The target was a DUF1491 family protein from Alphaproteobacteria. Its binding site combined an exposed strand edge, a hydrophobic patch formed by strand and helix residues, and several charged loops.

Target sequence: MSAFIHKKGDPDAGAIFLELESDRDSVQLLHRRFDFDENEIWECLNKGEPQPAYIISEQIEREITSDPDCWVISVQDKQARNIFKLSSEV

Starting design, an 82-residue minibinder: GKETFKLTLRKDKKGFWRVDRIDGDLGNVPVLRPDLKDNRLTLLIYDDDSNNAMIVVAKVLSYTKKGDEIDVTVEIDFDANN

Folding the sequences together gives this model.
């Protein structure tokens, strides 16, 4: 599965955002967090709704401004939804 | 073919697991997701000089927890897409 590094971050402590494109112009931005039970999960920003790429790009710019050490990884693969164990998938 | 690698995972300052050290010729590898209960480890593999990367799901063969570190032996099948 191929990916592109949109923005390199701090190798030791940078947060990771995933820009996940499952279809043309249908894009999600994911970030790691802990749930109530302290499990590590990938959570979609914007409540899990796919958005056009320009909206996600604007969100990415805001995240970079807030956390300049973050990583932004762009992924184009429908199978990527399964390997990141998104919260509501089977 | 399949190749075996030894990794050391450590928590970052935000509490997320990441690859701290690699024994092998795998390049720079931030861990995207440890899922040790399912014997899987999702890795990002990239070169320092390019923006191209590969995401792999490695099979966890064994692991040992040592306080704030986990030593992991993984198997990666680079031909799995063929």
């Amino acid at each position: 599965m191929s990916a592109f590094i949109h923005k390199k971050g701090d190798p030791d402590a940078g947060a990771i955002f995933l820009e996940l494109e499952s279809d043309r112009d249908s894009v999600q931005l994911l970030h790691r967090r802990f749930d109530f039970d302290e499990n590590e999960i990938w959570e979609c920003l914007n409540k899990g709704e796919p958005q056009p790429a320009y909206i996600i790009s604007e969100q990415i710019e805001r995240e970079i401004t807030s956390d300049p050490d973050c990583w932004v990884i762009s992924v184009q693969d429908k199978q990527a939804r399964n390997i990141f164990k998104l919260s509501s998938e089977v | 073919g399949k190749e075996t690698f030894k990794l050391t995972l450590r928590k970052d300052k935000k509490g997320f697991w990441r690859v701290d050290r690699i024994d092998g010729d795998l390049g720079n590898v931030p861990v995207l997701r440890p899922d040790l209960k399912d014997n899987r480890l999702t890795l990002l593999i990239y070169d320092d000089d390019s923006n191209n990367a590969m995401i792999v799901v490695a099979k966890v063969l064994s692991y040992t927890k040592k306080g704030d570190e986990i030593d992991v032996t993984v198997e990666i099948d680079f031909d799995a897409n063929n």

All structures and binding outcomes here were computed, not measured. Every swap was made in the binder, on the best design so far, called the current lead.

## Trial 1: V57A

V57, on the binder's fifth strand, rested against target I83. The short version for V57A: far worse predicted binding. No reliable pose emerged. Alanine lacks valine's two methyl groups and probably fell short of I83.

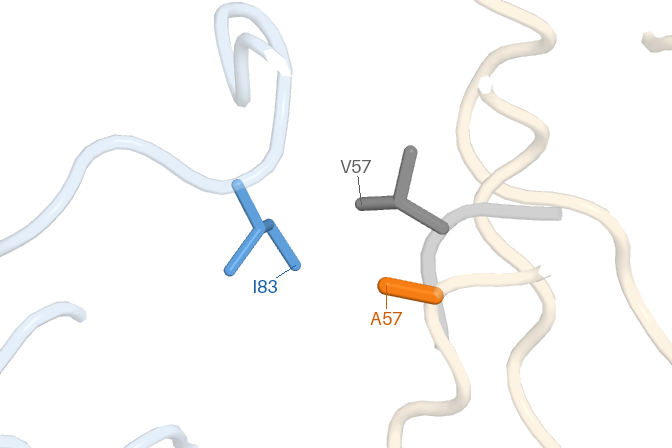
V57A beside target I83, with the old side chain gray, the new one orange and target residues blue. Here and below, any dashes link polar atoms that lie close in one sampled model; the text goes by what most predictions agree on, which may be fewer bonds.

## Trial 2: A53P

A53 touched target A3 and I5 and made a backbone hydrogen bond with A3. Predicted binding verdict for A53P: greatly worsened. The binder could not be placed with confidence. Proline has no amide hydrogen and restricts the backbone, so it probably disrupted the strand pairing.

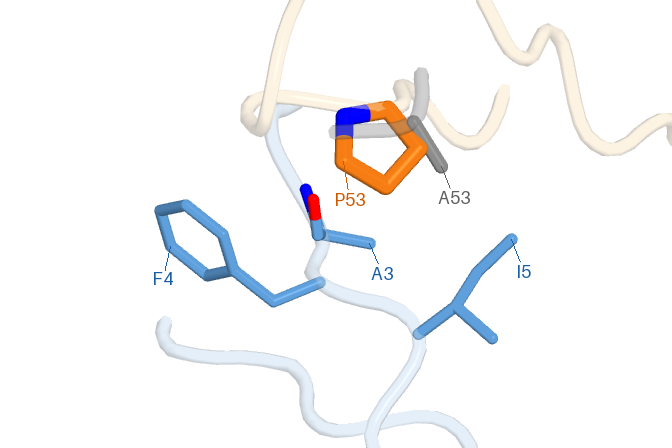
A53P, overlaid on the earlier pose, with target A3, F4 and I5.

## Trial 3: I55V

I55 paired its backbone with target M1 and nestled among target M1, A3 and F84. With the current lead as the baseline, I55V sharply lowered predicted affinity. The pose became uncertain, suggesting that this pocket was sensitive to losing even one carbon.

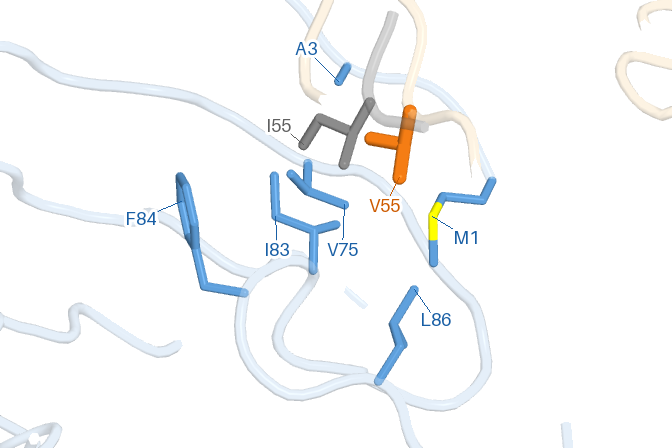
I55V among target M1, A3, V75, I83 and F84.

## Trial 4: T42L

T42, on the fourth strand, only grazed target I83 and F84. The short version for T42L: much weaker predicted binding. No convincing complex formed. Leucine may have crowded the patch, or suited the strand less well than the beta-branched threonine.

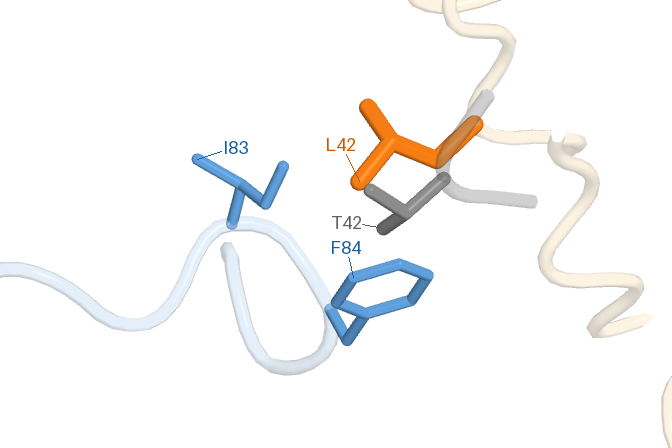
T42L near target I83 and F84.

## Trial 5: D23N

D23, on the second strand, had no lasting contact with the target. Predicted binding verdict for D23N: improved, making this the current lead.

N23 made no steady contact either. Elsewhere, binder N28 met target P11, and binder D47 and S50 gained backbone hydrogen bonds to target K8, while binder F16 lost target R33. Removing a negative charge may have helped indirectly, but the contacts did not show how.

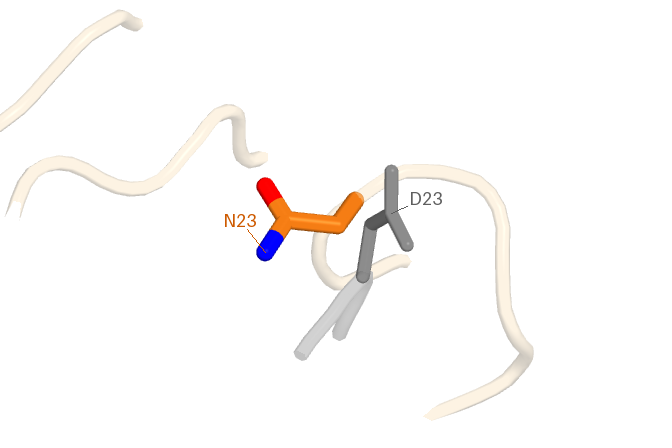
D23N, with no target residue close enough to draw.

## Trial 6: P34Y, N51K and A53W

P34 lay against target E40. N51 touched target F4 and paired its backbone with target I5, while A53 paired with target A3. Against the current lead, these swaps steeply lowered predicted affinity. No dependable pose remained. Tryptophan may have been too bulky for the paired strands, though no swap was tested separately.

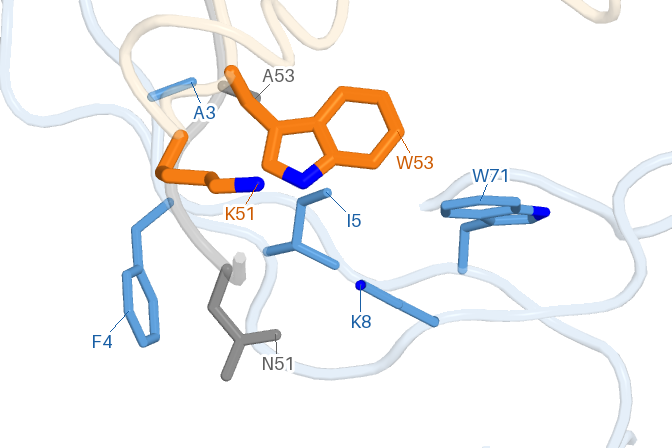
A53W and N51K, overlaid on the earlier pose, with target A3, F4, I5, K8 and W71.

## Trial 7: R18K, V31L and N51H

R18 brushed target P11 and D12, V31 made a backbone hydrogen bond to target R32, and N51 met target F4 and I5. The short version for this trio: binding was expected to be far worse. Without a trustworthy pose, the contacts could not identify the cause.

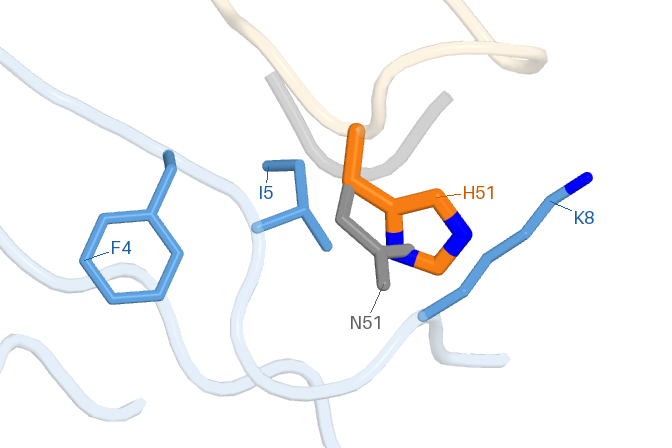
N51H near target F4, I5 and K8.

## Trial 8: R18E, N28F and M54Y

R18 skimmed target P11 and D12, N28 leaned on target P11, and M54 lightly touched target M1. Predicted binding verdict for the three swaps: greatly worsened. The binder's placement was unresolved. Glutamate might have been repelled by target D12, but either new aromatic ring could also have interfered.

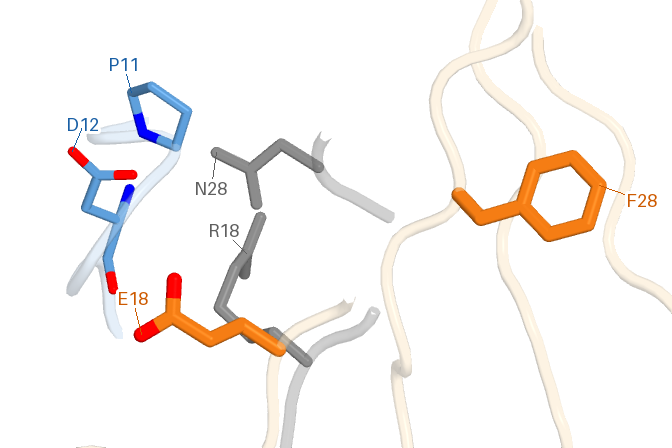
R18E and N28F, overlaid on the earlier pose, with target P11 and D12.

## Trial 9: L32F

L32, on the third strand, sat among target I16, W42 and F84, with a backbone hydrogen bond to W42. Relative to the current lead, L32F sharply lowered predicted affinity. No credible pose was found. Phenylalanine is also hydrophobic, so its larger, rigid shape was the likely problem.

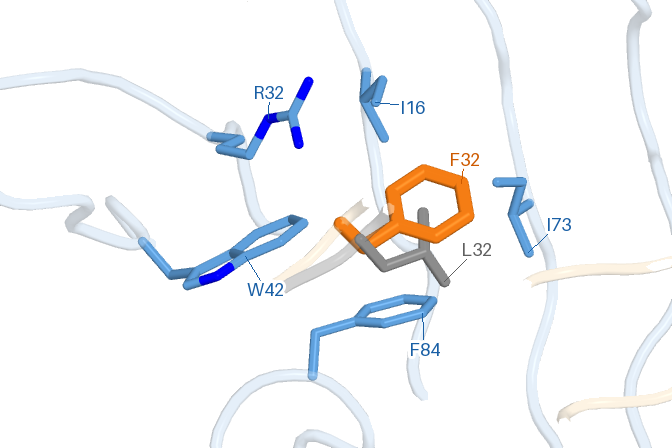
L32F among target I16, R32, W42, I73 and F84.

## Trial 10: L32Q

This swap gave the same position, amid target I16, W42 and F84, a polar side chain. The short version for L32Q: much worse modelled binding. Again the pose was unreliable. Burying an amide is costly without hydrogen-bond partners, and the two trials together suggested that both shape and hydrophobicity mattered.

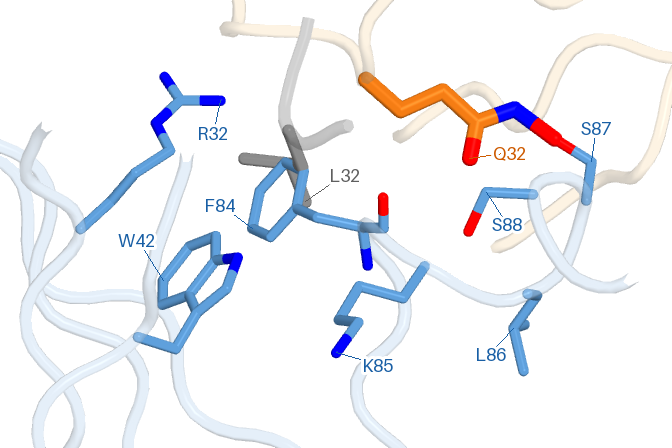
L32Q with target R32, W42, F84 and K85.

## Trial 11: F16L

F16, on the second strand, lay across target R32, F34 and E40. Predicted binding verdict for F16L: greatly worsened. The complex lost its defined arrangement. A flat ring can cover aromatic neighbours and the stems of charged side chains, which leucine probably did less well.

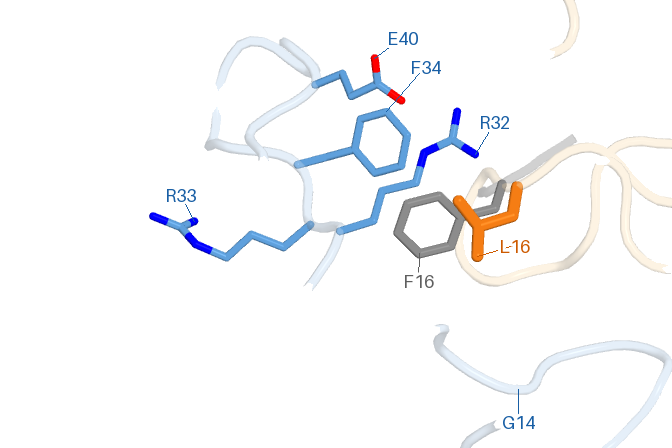
F16L beside target R32, R33, F34 and E40.

## Trial 12: R18K

R18, in glancing contact with target P11 and D12, was now swapped alone. With the current lead as the baseline, R18K kept predicted affinity about level and was not carried forward.

K18 touched target D12, as did binder D12 and K13, and binder K14 met target A13. Keeping the positive charge may have sufficed. This swap alone was therefore unlikely to explain trial 7.

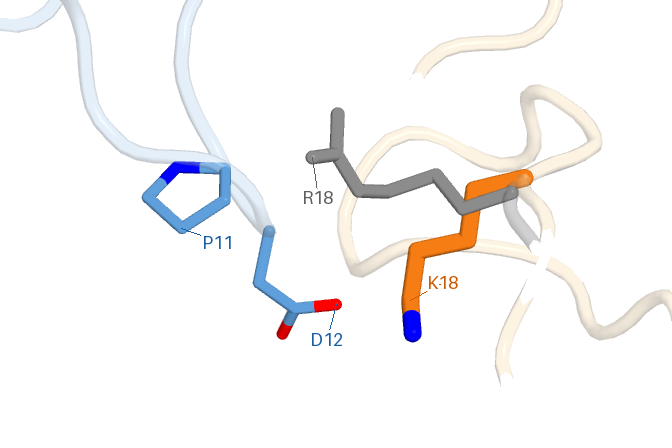
R18K near target P11 and D12.

## Trial 13: R18Y, N28F and R33E

R18 and N28 bordered target P11. Binder R33 lay along target W42, F84 and the like-charged K85, and hydrogen-bonded to the backbone of target I83 and F84. The short version for these swaps: far weaker predicted binding. No clear pose emerged. Glutamate cannot donate arginine's side-chain hydrogen bonds, although the aromatic swaps may have contributed too.

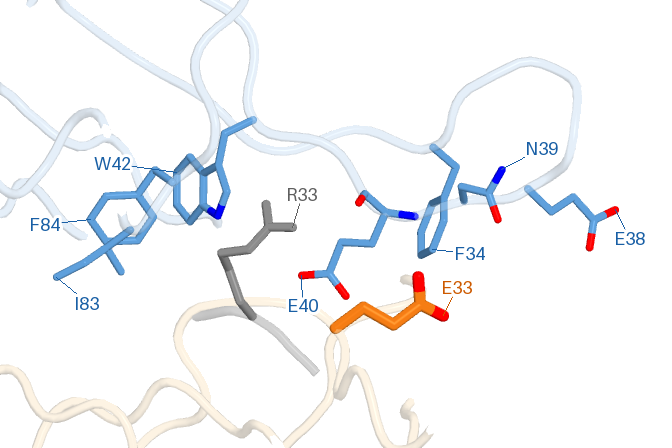
R33E, overlaid on the earlier pose, with target E40, W42, I83 and F84.

## Trial 14: P30L

P30, on the third strand, just reached target I16. Predicted binding verdict for P30L: improved, and it joined D23N in the current lead.

L30 settled against target W71. Binder R18 gained contacts with target D12 and A13 and a hydrogen bond to the target G14 backbone. Some contacts lapsed, including binder L32's packing with target W42. Leucine probably reached hydrophobic surface that proline could not, and may also have relaxed the strand.

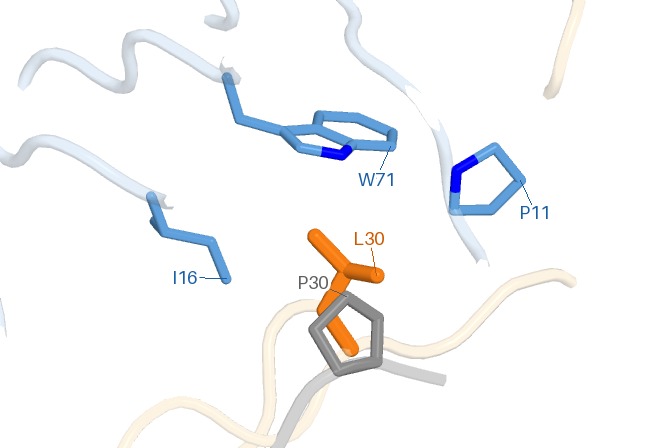
P30L with target P11, I16 and W71.

## Trial 15: R33L, D48E and N51Y

R33 touched target F84 and K85, D48 made a backbone hydrogen bond to target K8, and N51 met target F4 and I5. Against the current lead, these swaps left predicted affinity about unchanged and were not kept.

L33 retained both neighbours, while Y51 preserved the backbone pairing and spread over target F4, I5 and K8. However, binder positions 47, 48 and 50 lost their hydrogen bonds to K8. Gains and losses may have cancelled.

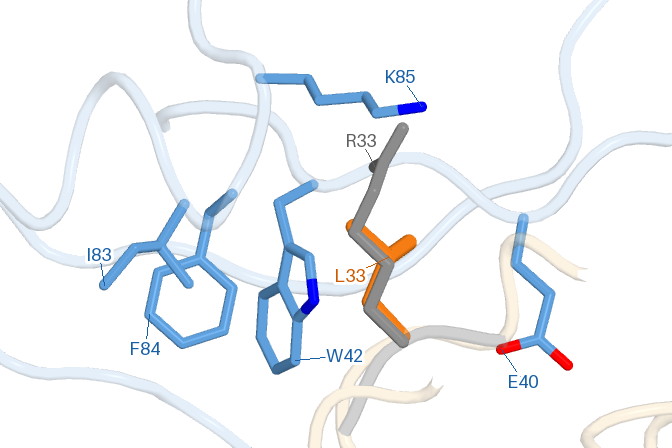
R33L near target W42, I83, F84 and K85.

## Trial 16: V31L, D47E and S50D

All three original residues made backbone hydrogen bonds: V31 to target R32, and D47 and S50 to target K8. The short version for this set: better predicted binding. All three entered the current lead.

E47 and D50 kept their bonds, while L31 only brushed target I16 and R32. Binder F16 regained target R33, binder L30 reached target I16, and binder W17 added a backbone hydrogen bond to target E40. A more acidic loop may have suited the positive K8, but no single swap could be credited.

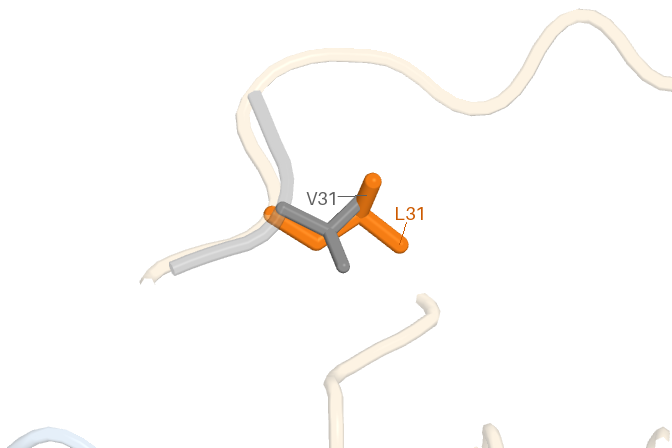
V31L, with no target residue near enough to show.

## Trial 17: L32V

L32 now lay against target I16 and F84, keeping its backbone hydrogen bond to target W42. With the current lead as the baseline, L32V greatly lowered predicted affinity.

V32 held no steady contact and the pose shifted. Binder L30 met target I73 and binder L31 met target I16, while binder W17 lost its bond to target E40. Valine was probably too short to anchor this patch.

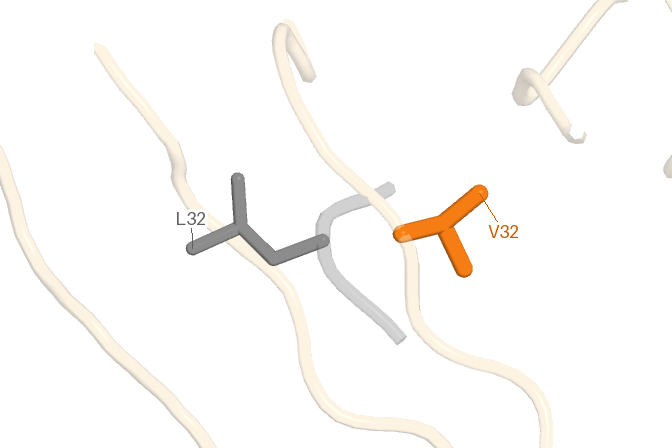
L32V, with the old binder overlaid on the new pose and no target residue close enough to draw.

## Trial 18: Y46V

Y46, on the fourth strand, bridged target I5 and W71. Predicted binding verdict for Y46V: worsened, so the current lead stood.

V46 kept I5 but lost W71. Binder L44 also lost target I5, and binder E47 its bond to target K8, although binder N51 gained packing against I5. The ring's reach was probably needed to span both partners.

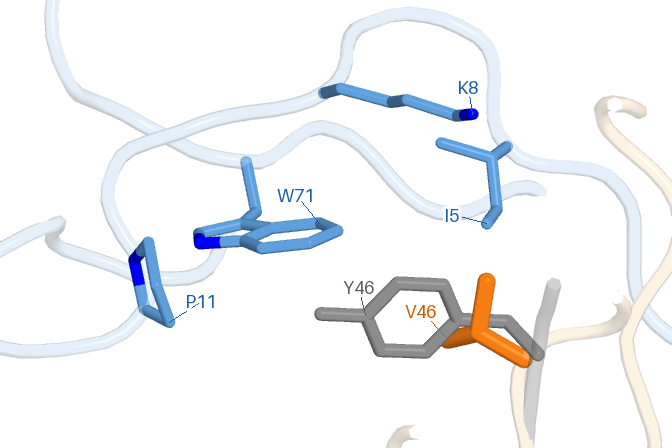
Y46V with target I5, K8, P11 and W71.

## The resulting design and its lessons

The best design came from trial 16 and carried D23N, P30L, V31L, D47E and S50D. It was predicted to bind far better than the start, with a confidently modelled interface.

Final sequence: GKETFKLTLRKDKKGFWRVDRINGDLGNVLLLRPDLKDNRLTLLIYEDDDNNAMIVVAKVLSYTKKGDEIDVTVEIDFDANN

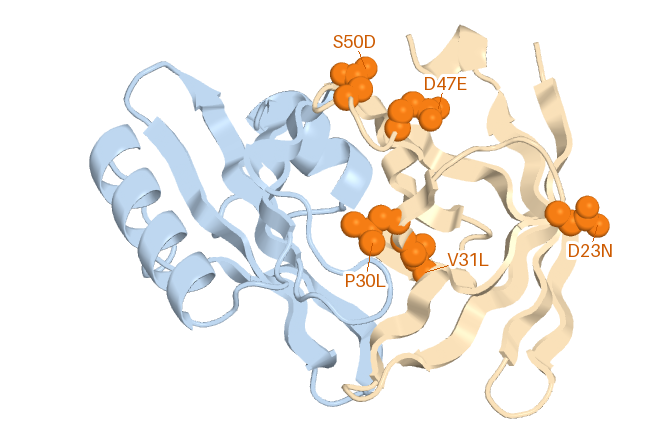
The final complex, with the target pale blue, the binder pale orange and side chains that differ from the start as orange spheres.

The predictions favored a binder whose backbone at positions 51, 53 and 55 paired with target I5, A3 and M1. That stretch suited a small alanine at 53, with isoleucine at 55 and valine at 57 reaching target F84 and I83. Beside it, they favored leucines at binder positions 30 and 32 over target I16, W71 and F84, and aromatic rings at binder positions 16 and 46.

At the rim, the preferred design offered an acidic loop and backbone hydrogen bonds to target K8, and salt bridges from binder D35 and D38 to target K85, though neither aspartate was varied. Binder position 18 accepted arginine or lysine near target D12.

The predictions argued against proline in the pairing strand, leucine at binder position 42, smaller side chains at 16, 46, 55 or 57, and a bulkier, shorter or polar replacement for L32.